# Replacements in a minibinder against a putative 3-methyladenine DNA glycosylase

Target, a putative 3-methyladenine DNA glycosylase from the TACK group: MERLLSKRFFERDPAVVAEELLGKVIIRNLEGSILKGMIVETEAYYGAEDPASRARRGKLPHNRLMWEDPGTVFVYVVHGNNLFNVVTMPRGIPSAVLIRAVRPLEGIDTMMRNRKVKDLRNLANGPGKLCEALGITRDLNGLKVYDPKSPLRIVDSGITGLEVARSHRIGVREDLETPLRFYVRGSEFVCRNTPSRHKSLL

Starting binder: DDEIEELEDELERLEESLREFSPRSRERYRDLRRSGSSRRALERFLRIARATTRQFLDPIREVTRRLERAVRQ

In silico complex, binder last:
Amino acid sequence: MERLLSKRFFERDPAVVAEELLGKVIIRNLEGSILKGMIVETEAYYGAEDPASRARRGKLPHNRLMWEDPGTVFVYVVHGNNLFNVVTMPRGIPSAVLIRAVRPLEGIDTMMRNRKVKDLRNLANGPGKLCEALGITRDLNGLKVYDPKSPLRIVDSGITGLEVARSHRIGVREDLETPLRFYVRGSEFVCRNTPSRHKSLL
Amino acid sequence: DDEIEELEDELERLEESLREFSPRSRERYRDLRRSGSSRRALERFLRIARATTRQFLDPIREVTRRLERAVRQ
Repeated sequence: MERLLSKRFFERDPAVVAEELLGKVIIRNLEGSILKGMIVETEAYYGAEDPASRARRGKLPHNRLMWEDPGTVFVYVVHGNNLFNVVTMPRGIPSAVLIRAVRPLEGIDTMMRNRKVKDLRNLANGPGKLCEALGITRDLNGLKVYDPKSPLRIVDSGITGLEVARSHRIGVREDLETPLRFYVRGSEFVCRNTPSRHKSLL
Repeated sequence: DDEIEELEDELERLEESLREFSPRSRERYRDLRRSGSSRRALERFLRIARATTRQFLDPIREVTRRLERAVRQ
């Protein structure tokens, strides 16, 4: 049974939310097609003093959504790739979780067409890849993933028993010693990039 | 009356989030220390925890001010 995650689920520490999002399912209604993917990899981002955060220099027009209500969709573009974030913490406190990879569950034919790829493991095993597979763009900015009418939602499908691994964040110029990347240990659907300086906890 | 209740709920959510954040941060600090992290890494973590905690101040003040105004009519 699929249950929408509540606003309160997201109104918490981004590291807690990032870890607990593993095993939750993204539901995307893309022009009448229902697409689903299980989250297998996330990263947490804080605000001030987090050297890798988009909010590190304060509120600006391009990052203002990070200060919005928890559960707000925040997509930004890097080198032509959409990066899907979900805002965390109460309104006014900037933080977010980046969704980095999903295991495709439903709507796989559509994802393959969107990606022009036939390999299931290569459909959504990266932050830009999953956005392309699920049709997630900046047009969705400001939507709430807990709104039952939203075309982009996150649900609890009762998936349990996943083993969590932690590592440093990937693709950041400067990072913290605290491992803020979370992923499902052993999943073949995790992004294939290995953390550059530290091995994940095997 | 609806406005007052909404602001009271918002203030309660802010305070609850702050109460949850502090012990989680202490737990993460202890884990970082046990793993043998350098003094510099520990100091950087504490700066983030403090900065995140400080970021609660403005929203709490703003909601409190709005609530005071709503109560006065």

All structures and binding outcomes described here came from computation rather than experiment.

## R24W+P59A

Following R24W+P59A, the complex was predicted to be far less stable than with the parent sequence (the best design so far, here the starting binder). Binder R24, in helix 1, had rested against target V16, and binder P59, in helix 2, against target G92 and I93. The mutant could not be placed reliably, and the effects of the two replacements could not be separated.

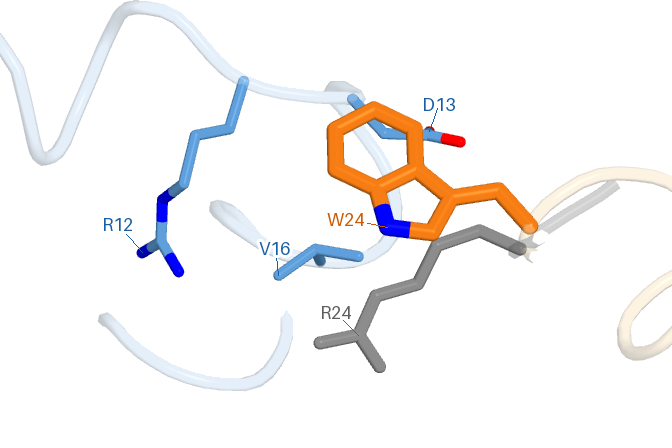
R24W overlaid on the parent pose near target R12, D13 and V16, with the old side chain gray, the new one orange and target residues blue. Here and below, any dashes link polar atoms that lie close in one sampled model; the text goes by what most predictions agree on, which may be fewer bonds.

## R13E

Predicted binding for R13E was greatly weakened relative to the parent sequence. Binder R13, in helix 1, had formed a salt bridge with target E11, despite lying near target K7. No dependable pose emerged, plausibly because the charge reversal turned attraction to E11 into repulsion.

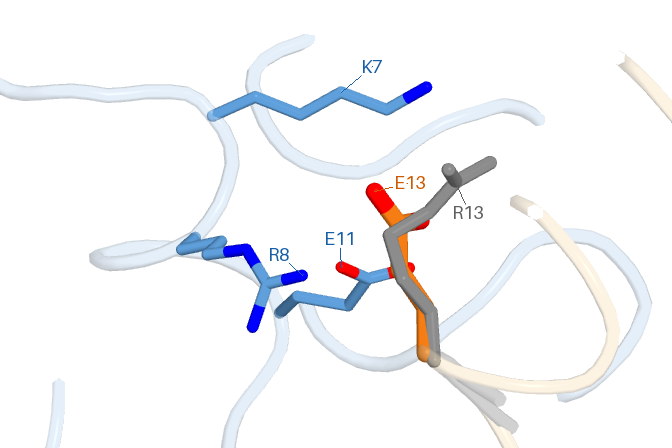
R13E overlaid on the parent pose near target K7, R8 and E11.

## L14F

The L14F mutant showed much poorer predicted binding. Binder L14, in helix 1, had made a nonpolar contact with target P90, whereas the mutant had no well-defined pose. Phenylalanine is also hydrophobic, but its rigid ring may have been too bulky for this loop.

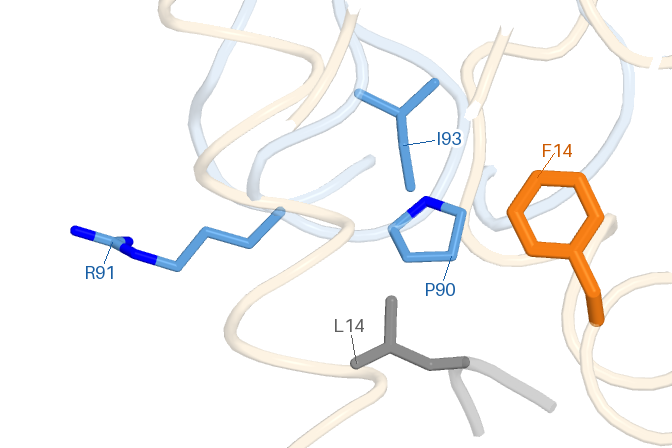
L14F overlaid on the parent pose near target P90, R91 and I93.

## P59V

Following P59V, the modelled complex was far more stable, and this mutant became the parent sequence. Like proline, binder V59 lay against target G92 and I93. Binder F21 gained contact with target M89, while binder Q55 lost contact with target I93. Valine may have preserved the nonpolar fit while restoring a backbone hydrogen bond in helix 2 that proline cannot donate.

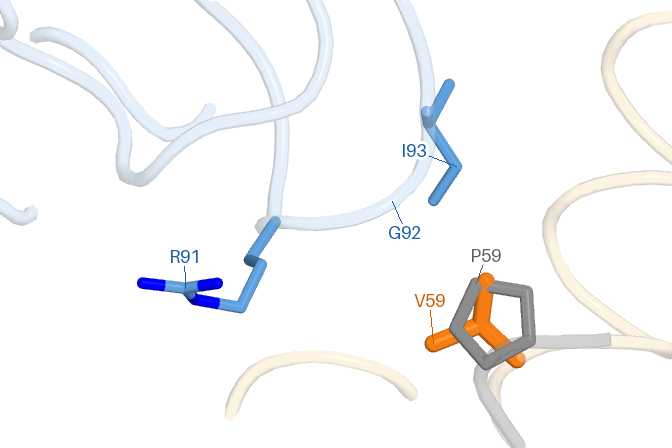
P59V with target R91, G92 and I93.

## E16R+T52N

For E16R+T52N, computed binding was greatly weakened relative to the parent sequence. In binder helix 1, the salt bridge from E16 to target R8 gave way to two neighboring positive charges. In helix 2, T52 had grazed target M89 and I93, whereas N52 grazed target Y46. Binder I48 also lost contact with target D50. Repulsion was a plausible cause, but neither replacement was tested alone.

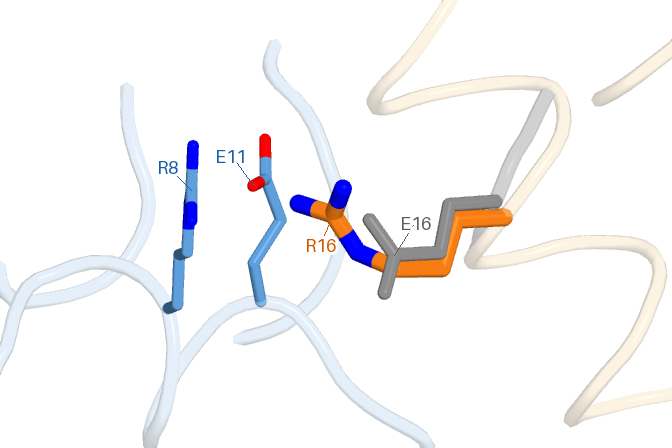
E16R with target R8 and E11.

## A41D

The A41D mutant showed poorer predicted binding. Binder A41, in helix 2, had sat against target E177. Aspartate kept that contact but brought two carboxylates together, which probably made it less suitable than a small, neutral side chain.

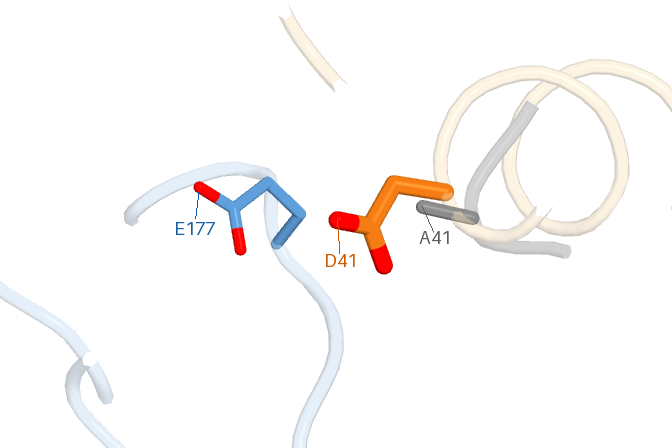
A41D with target E177.

## R24F

Following R24F, the complex was predicted to be less stable. Both side chains at binder position 24 touched target V16, so the contacts did not explain the decline. Greater hydrophobicity opposite a valine was not sufficient for a gain.

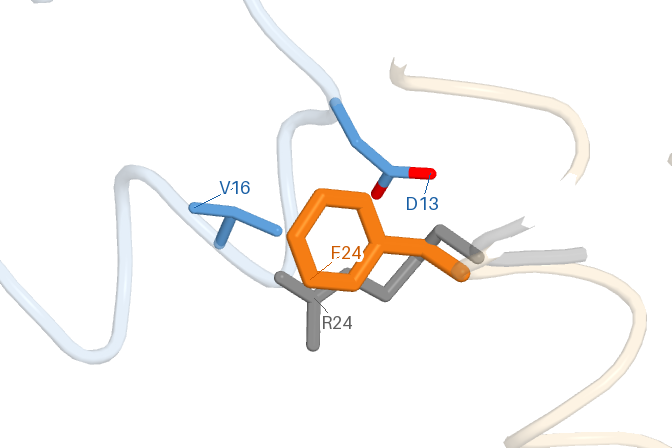
R24F with target D13 and V16.

## F21D

Modelled binding for F21D fell far below that of the parent sequence. Binder F21, in helix 1, had packed against target D13 and M89, and the mutant lacked a reliable pose. The likely cost was loss of the ring's broad packing surface, perhaps compounded by a negative charge near target D13.

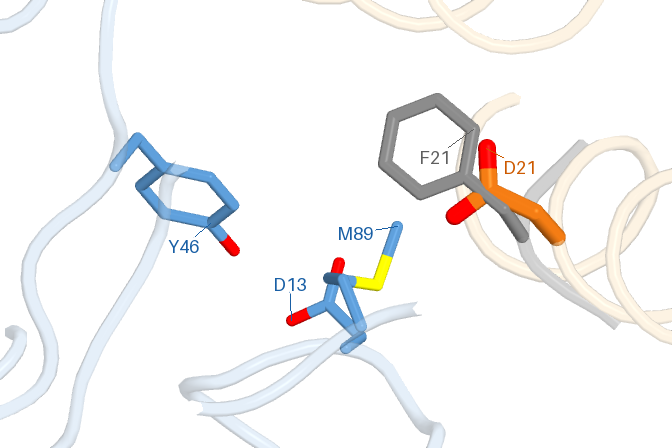
F21D with target D13, Y46 and M89.

## I48K

The I48K mutant showed much poorer computed binding. Binder I48, in helix 2, had nestled against target Y46, E49, D50 and L176, whereas lysine reached only target A48 and E49, and the pose shifted. Binder R24 gained a salt bridge to target D13, but binder R13 moved from target K7 toward target R8, binder E16 lost its salt bridge, and binder S17 lost its hydrogen bond to the target E11 backbone. Despite its acidic residues, this site appeared to favor compact nonpolar packing over a long, positive side chain.

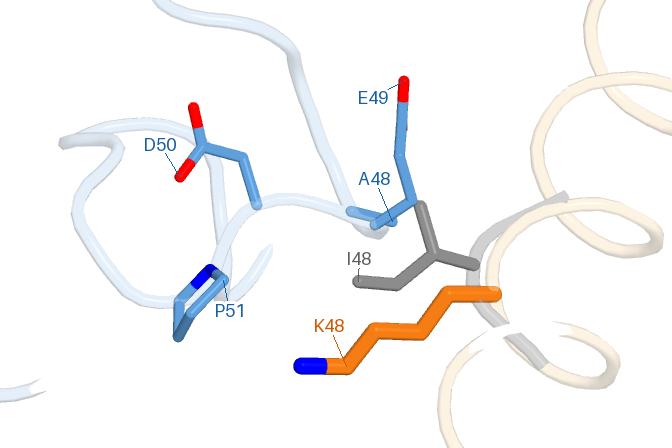
I48K with target A48, E49, D50 and P51, with the old binder overlaid on the new pose.

## R28L

Following R28L, the modelled complex was less stable. Binder R28, in helix 1, had made a salt bridge to target D13 and a hydrogen bond to target Y46. Leucine could form neither and only brushed Y46. A new contact between binder L32 and target T178 apparently did not compensate.

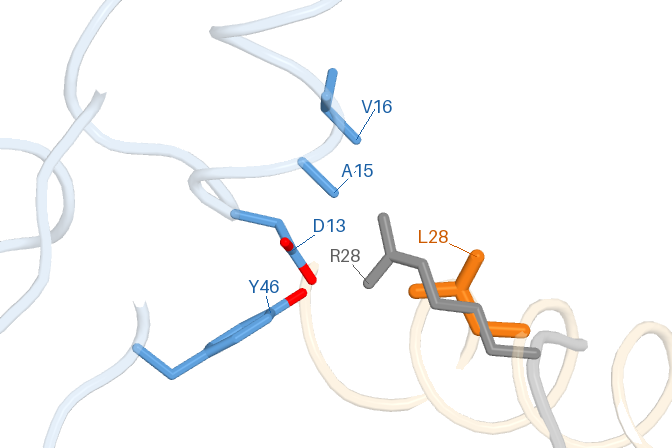
R28L with target D13, A15, V16 and Y46.

## F21N

Predicted binding for F21N was greatly weakened relative to the parent sequence. Binder N21 scarcely reached target D13 and no longer met target M89. The hydrogen bond from binder S17 and the contact of binder I48 with target D50 also disappeared. Because asparagine is neutral, the two replacements of F21 together implicated lost packing rather than charge alone.

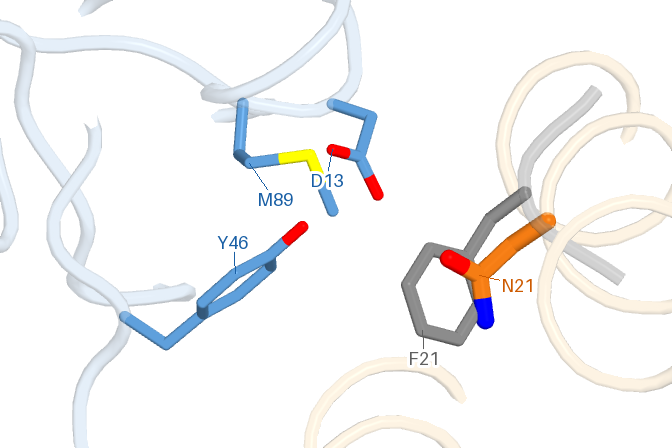
F21N with target D13, Y46 and M89.

## R69E

The R69E mutant showed essentially unchanged predicted binding and was not retained. Neither side chain at this position, near the end of binder helix 2, made lasting contact with the target, which probably explained why charge reversal was tolerated.

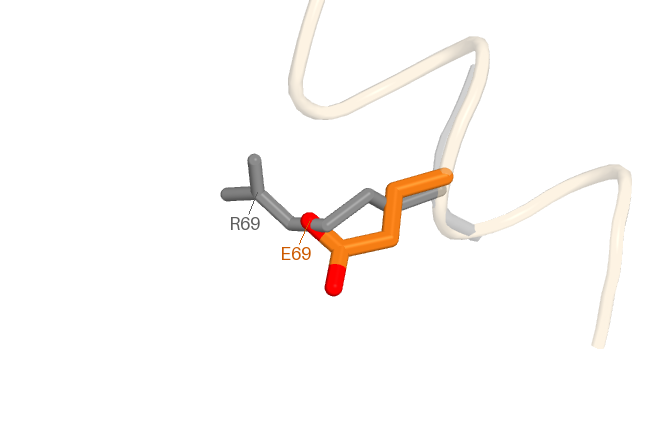
R69E, with no target residue close enough to be drawn.

## S17D

Following S17D, the computed complex was far less stable. Binder S17, in helix 1, had hydrogen-bonded to the target E11 backbone and touched target P90. Aspartate still touched P90 and gained a salt bridge to target R8, but it lost the hydrogen bond and placed a negative charge against E11. Binder R13 also lost its salt bridge to E11. Binder L32 exchanged target E177 for T178, and binder Q55 regained target I93. The new ion pair seemingly could not offset the disruption around E11.

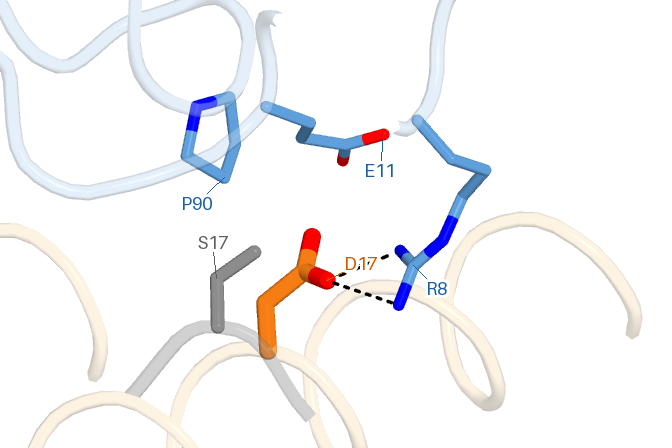
S17D with target R8, E11 and P90.

## E10R+R24H

For E10R+R24H, predicted binding improved relative to the parent sequence, and both replacements were carried forward. Binder E10, in helix 1, had made no persistent contact, whereas R10 lay along target R91 and hydrogen-bonded to its backbone despite their like charges. Binder H24 preserved the contact with target V16. The added hydrogen bond may have helped, but the gain could not be assigned to either replacement.

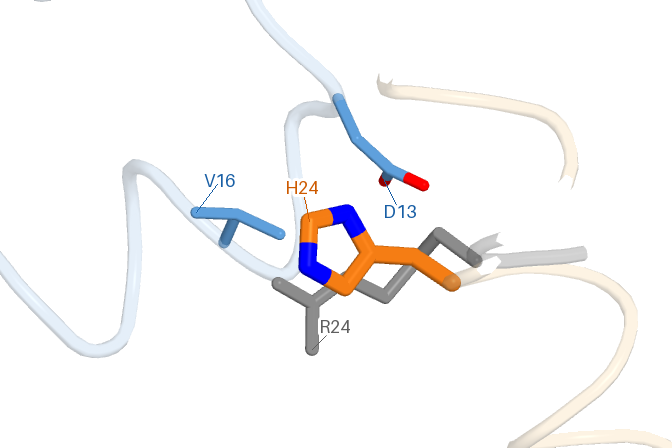
R24H with target D13 and V16.

## L32Q

The L32Q mutant showed much poorer modelled binding. Binder L32, in helix 1, had leaned on target E177, and the mutant could not be positioned with confidence. Leucine may have suited the nonpolar stem of that glutamate, although this contact did not readily explain so large a loss.

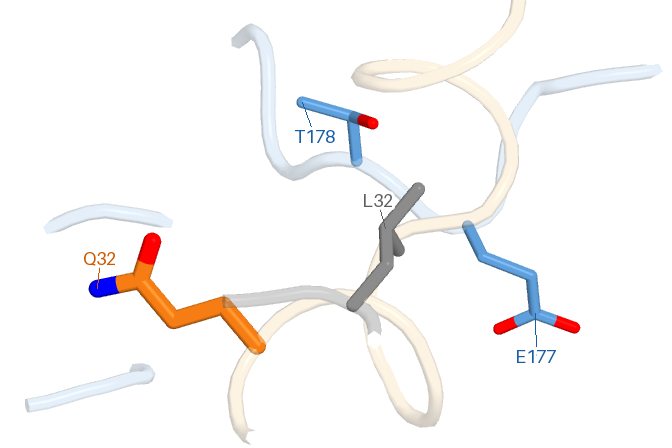
L32Q overlaid on the parent pose near target E177 and T178.

## R13M+I48R

Following R13M+I48R, the complex was predicted to be far less stable, and no reliable pose was found. Methionine could not reproduce the salt bridge from binder R13 to target E11. Arginine put a long, charged side chain where binder I48 had met target Y46, E49, D50 and L176. Given R13E and I48K, either replacement could have contributed.

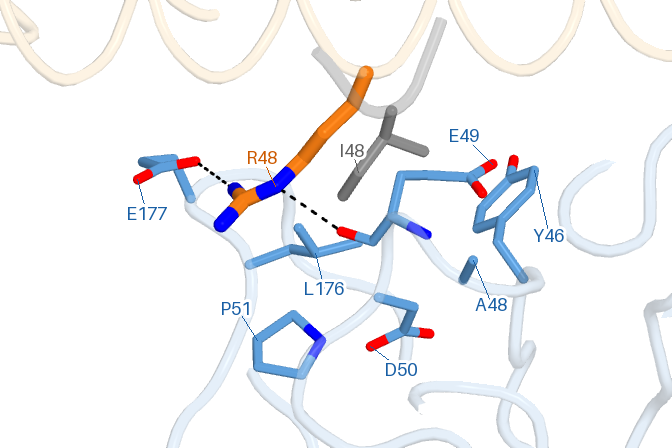
I48R with target Y46, A48, E49, D50, P51, L176 and E177.

## R61A

Computed binding for R61A was about unchanged relative to the parent sequence, which was kept. Binder position 61, in helix 2, had no sustained target contact before or after, consistent with a side chain that contributed little to the interface.

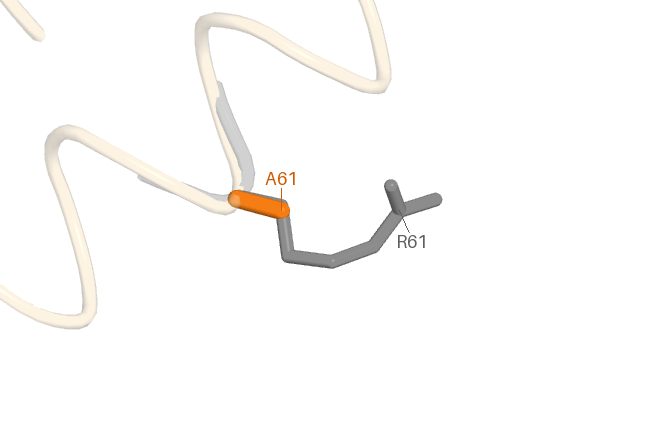
R61A, with no target residue close enough to be drawn.

## I48V

The I48V mutant showed better predicted binding and became the parent sequence. Binder V48 retained the contacts with target Y46, E49, D50 and L176, and binder A51 newly touched target A48. Valine keeps isoleucine's branched, nonpolar character with one carbon fewer, which may have let helix 2 settle closer.

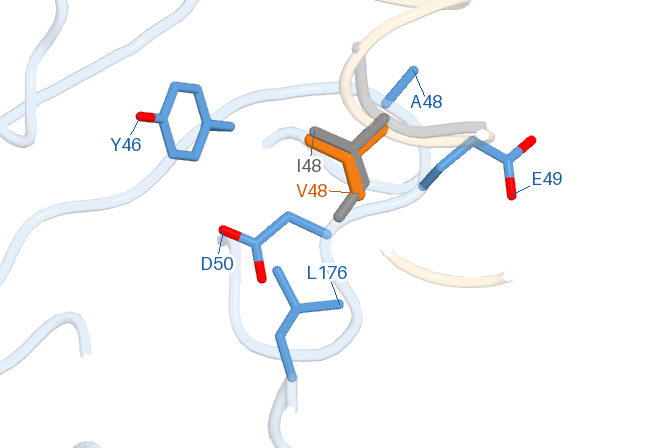
I48V with target Y46, A48, E49, D50 and L176.

## Resulting design

The best design carried E10R+R24H+I48V+P59V. It had a confidently modelled interface and was predicted to bind far better than the starting binder.

Final binder: DDEIEELEDRLERLEESLREFSPHSRERYRDLRRSGSSRRALERFLRVARATTRQFLDVIREVTRRLERAVRQ

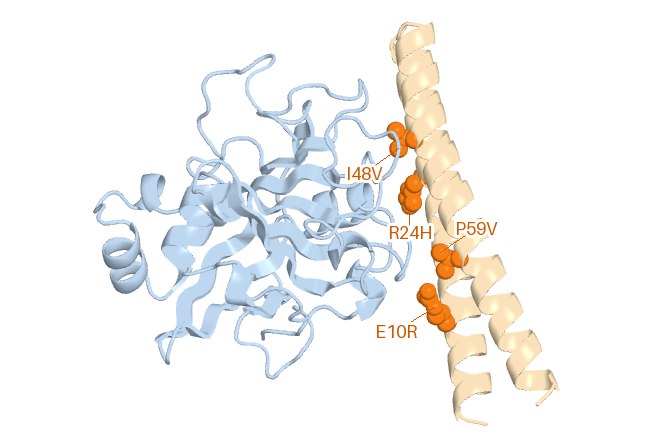
The whole final complex, with the target pale blue, the binder pale orange and side chains that differ from the start as orange spheres.

## What the predictions favored

The predictions favored well-fitted nonpolar side chains against the target's loops. On binder helix 1, these were L14 against target P90, aromatic F21 against target D13 and M89, and L32 against target E177. On helix 2, they were small, neutral A41 beside target E177, compact V48 against target Y46 and L176, and valine rather than proline at position 59, against target G92 and I93.

The favored polar contacts were the salt bridge from binder R13 to target E11, the hydrogen bond from small, neutral binder S17 to the E11 backbone, and the bonds from binder R28 to target D13 and Y46. Binder R10 and H24 were supported only as a pair. Binder F56 against target M89, P90 and I93, and the salt bridges from binder R44 and R47 to target E174 and E49, also formed part of the final interface but were never varied.

The predictions disfavored acidic residues at binder positions 13, 17, 21 and 41, all near target carboxylates. They also disfavored phenylalanine at 14 or 24, leucine at 28, polar side chains at 21 or 32, and lysine at 48. Binder positions 61 and 69, away from the interface, tolerated the replacements tried.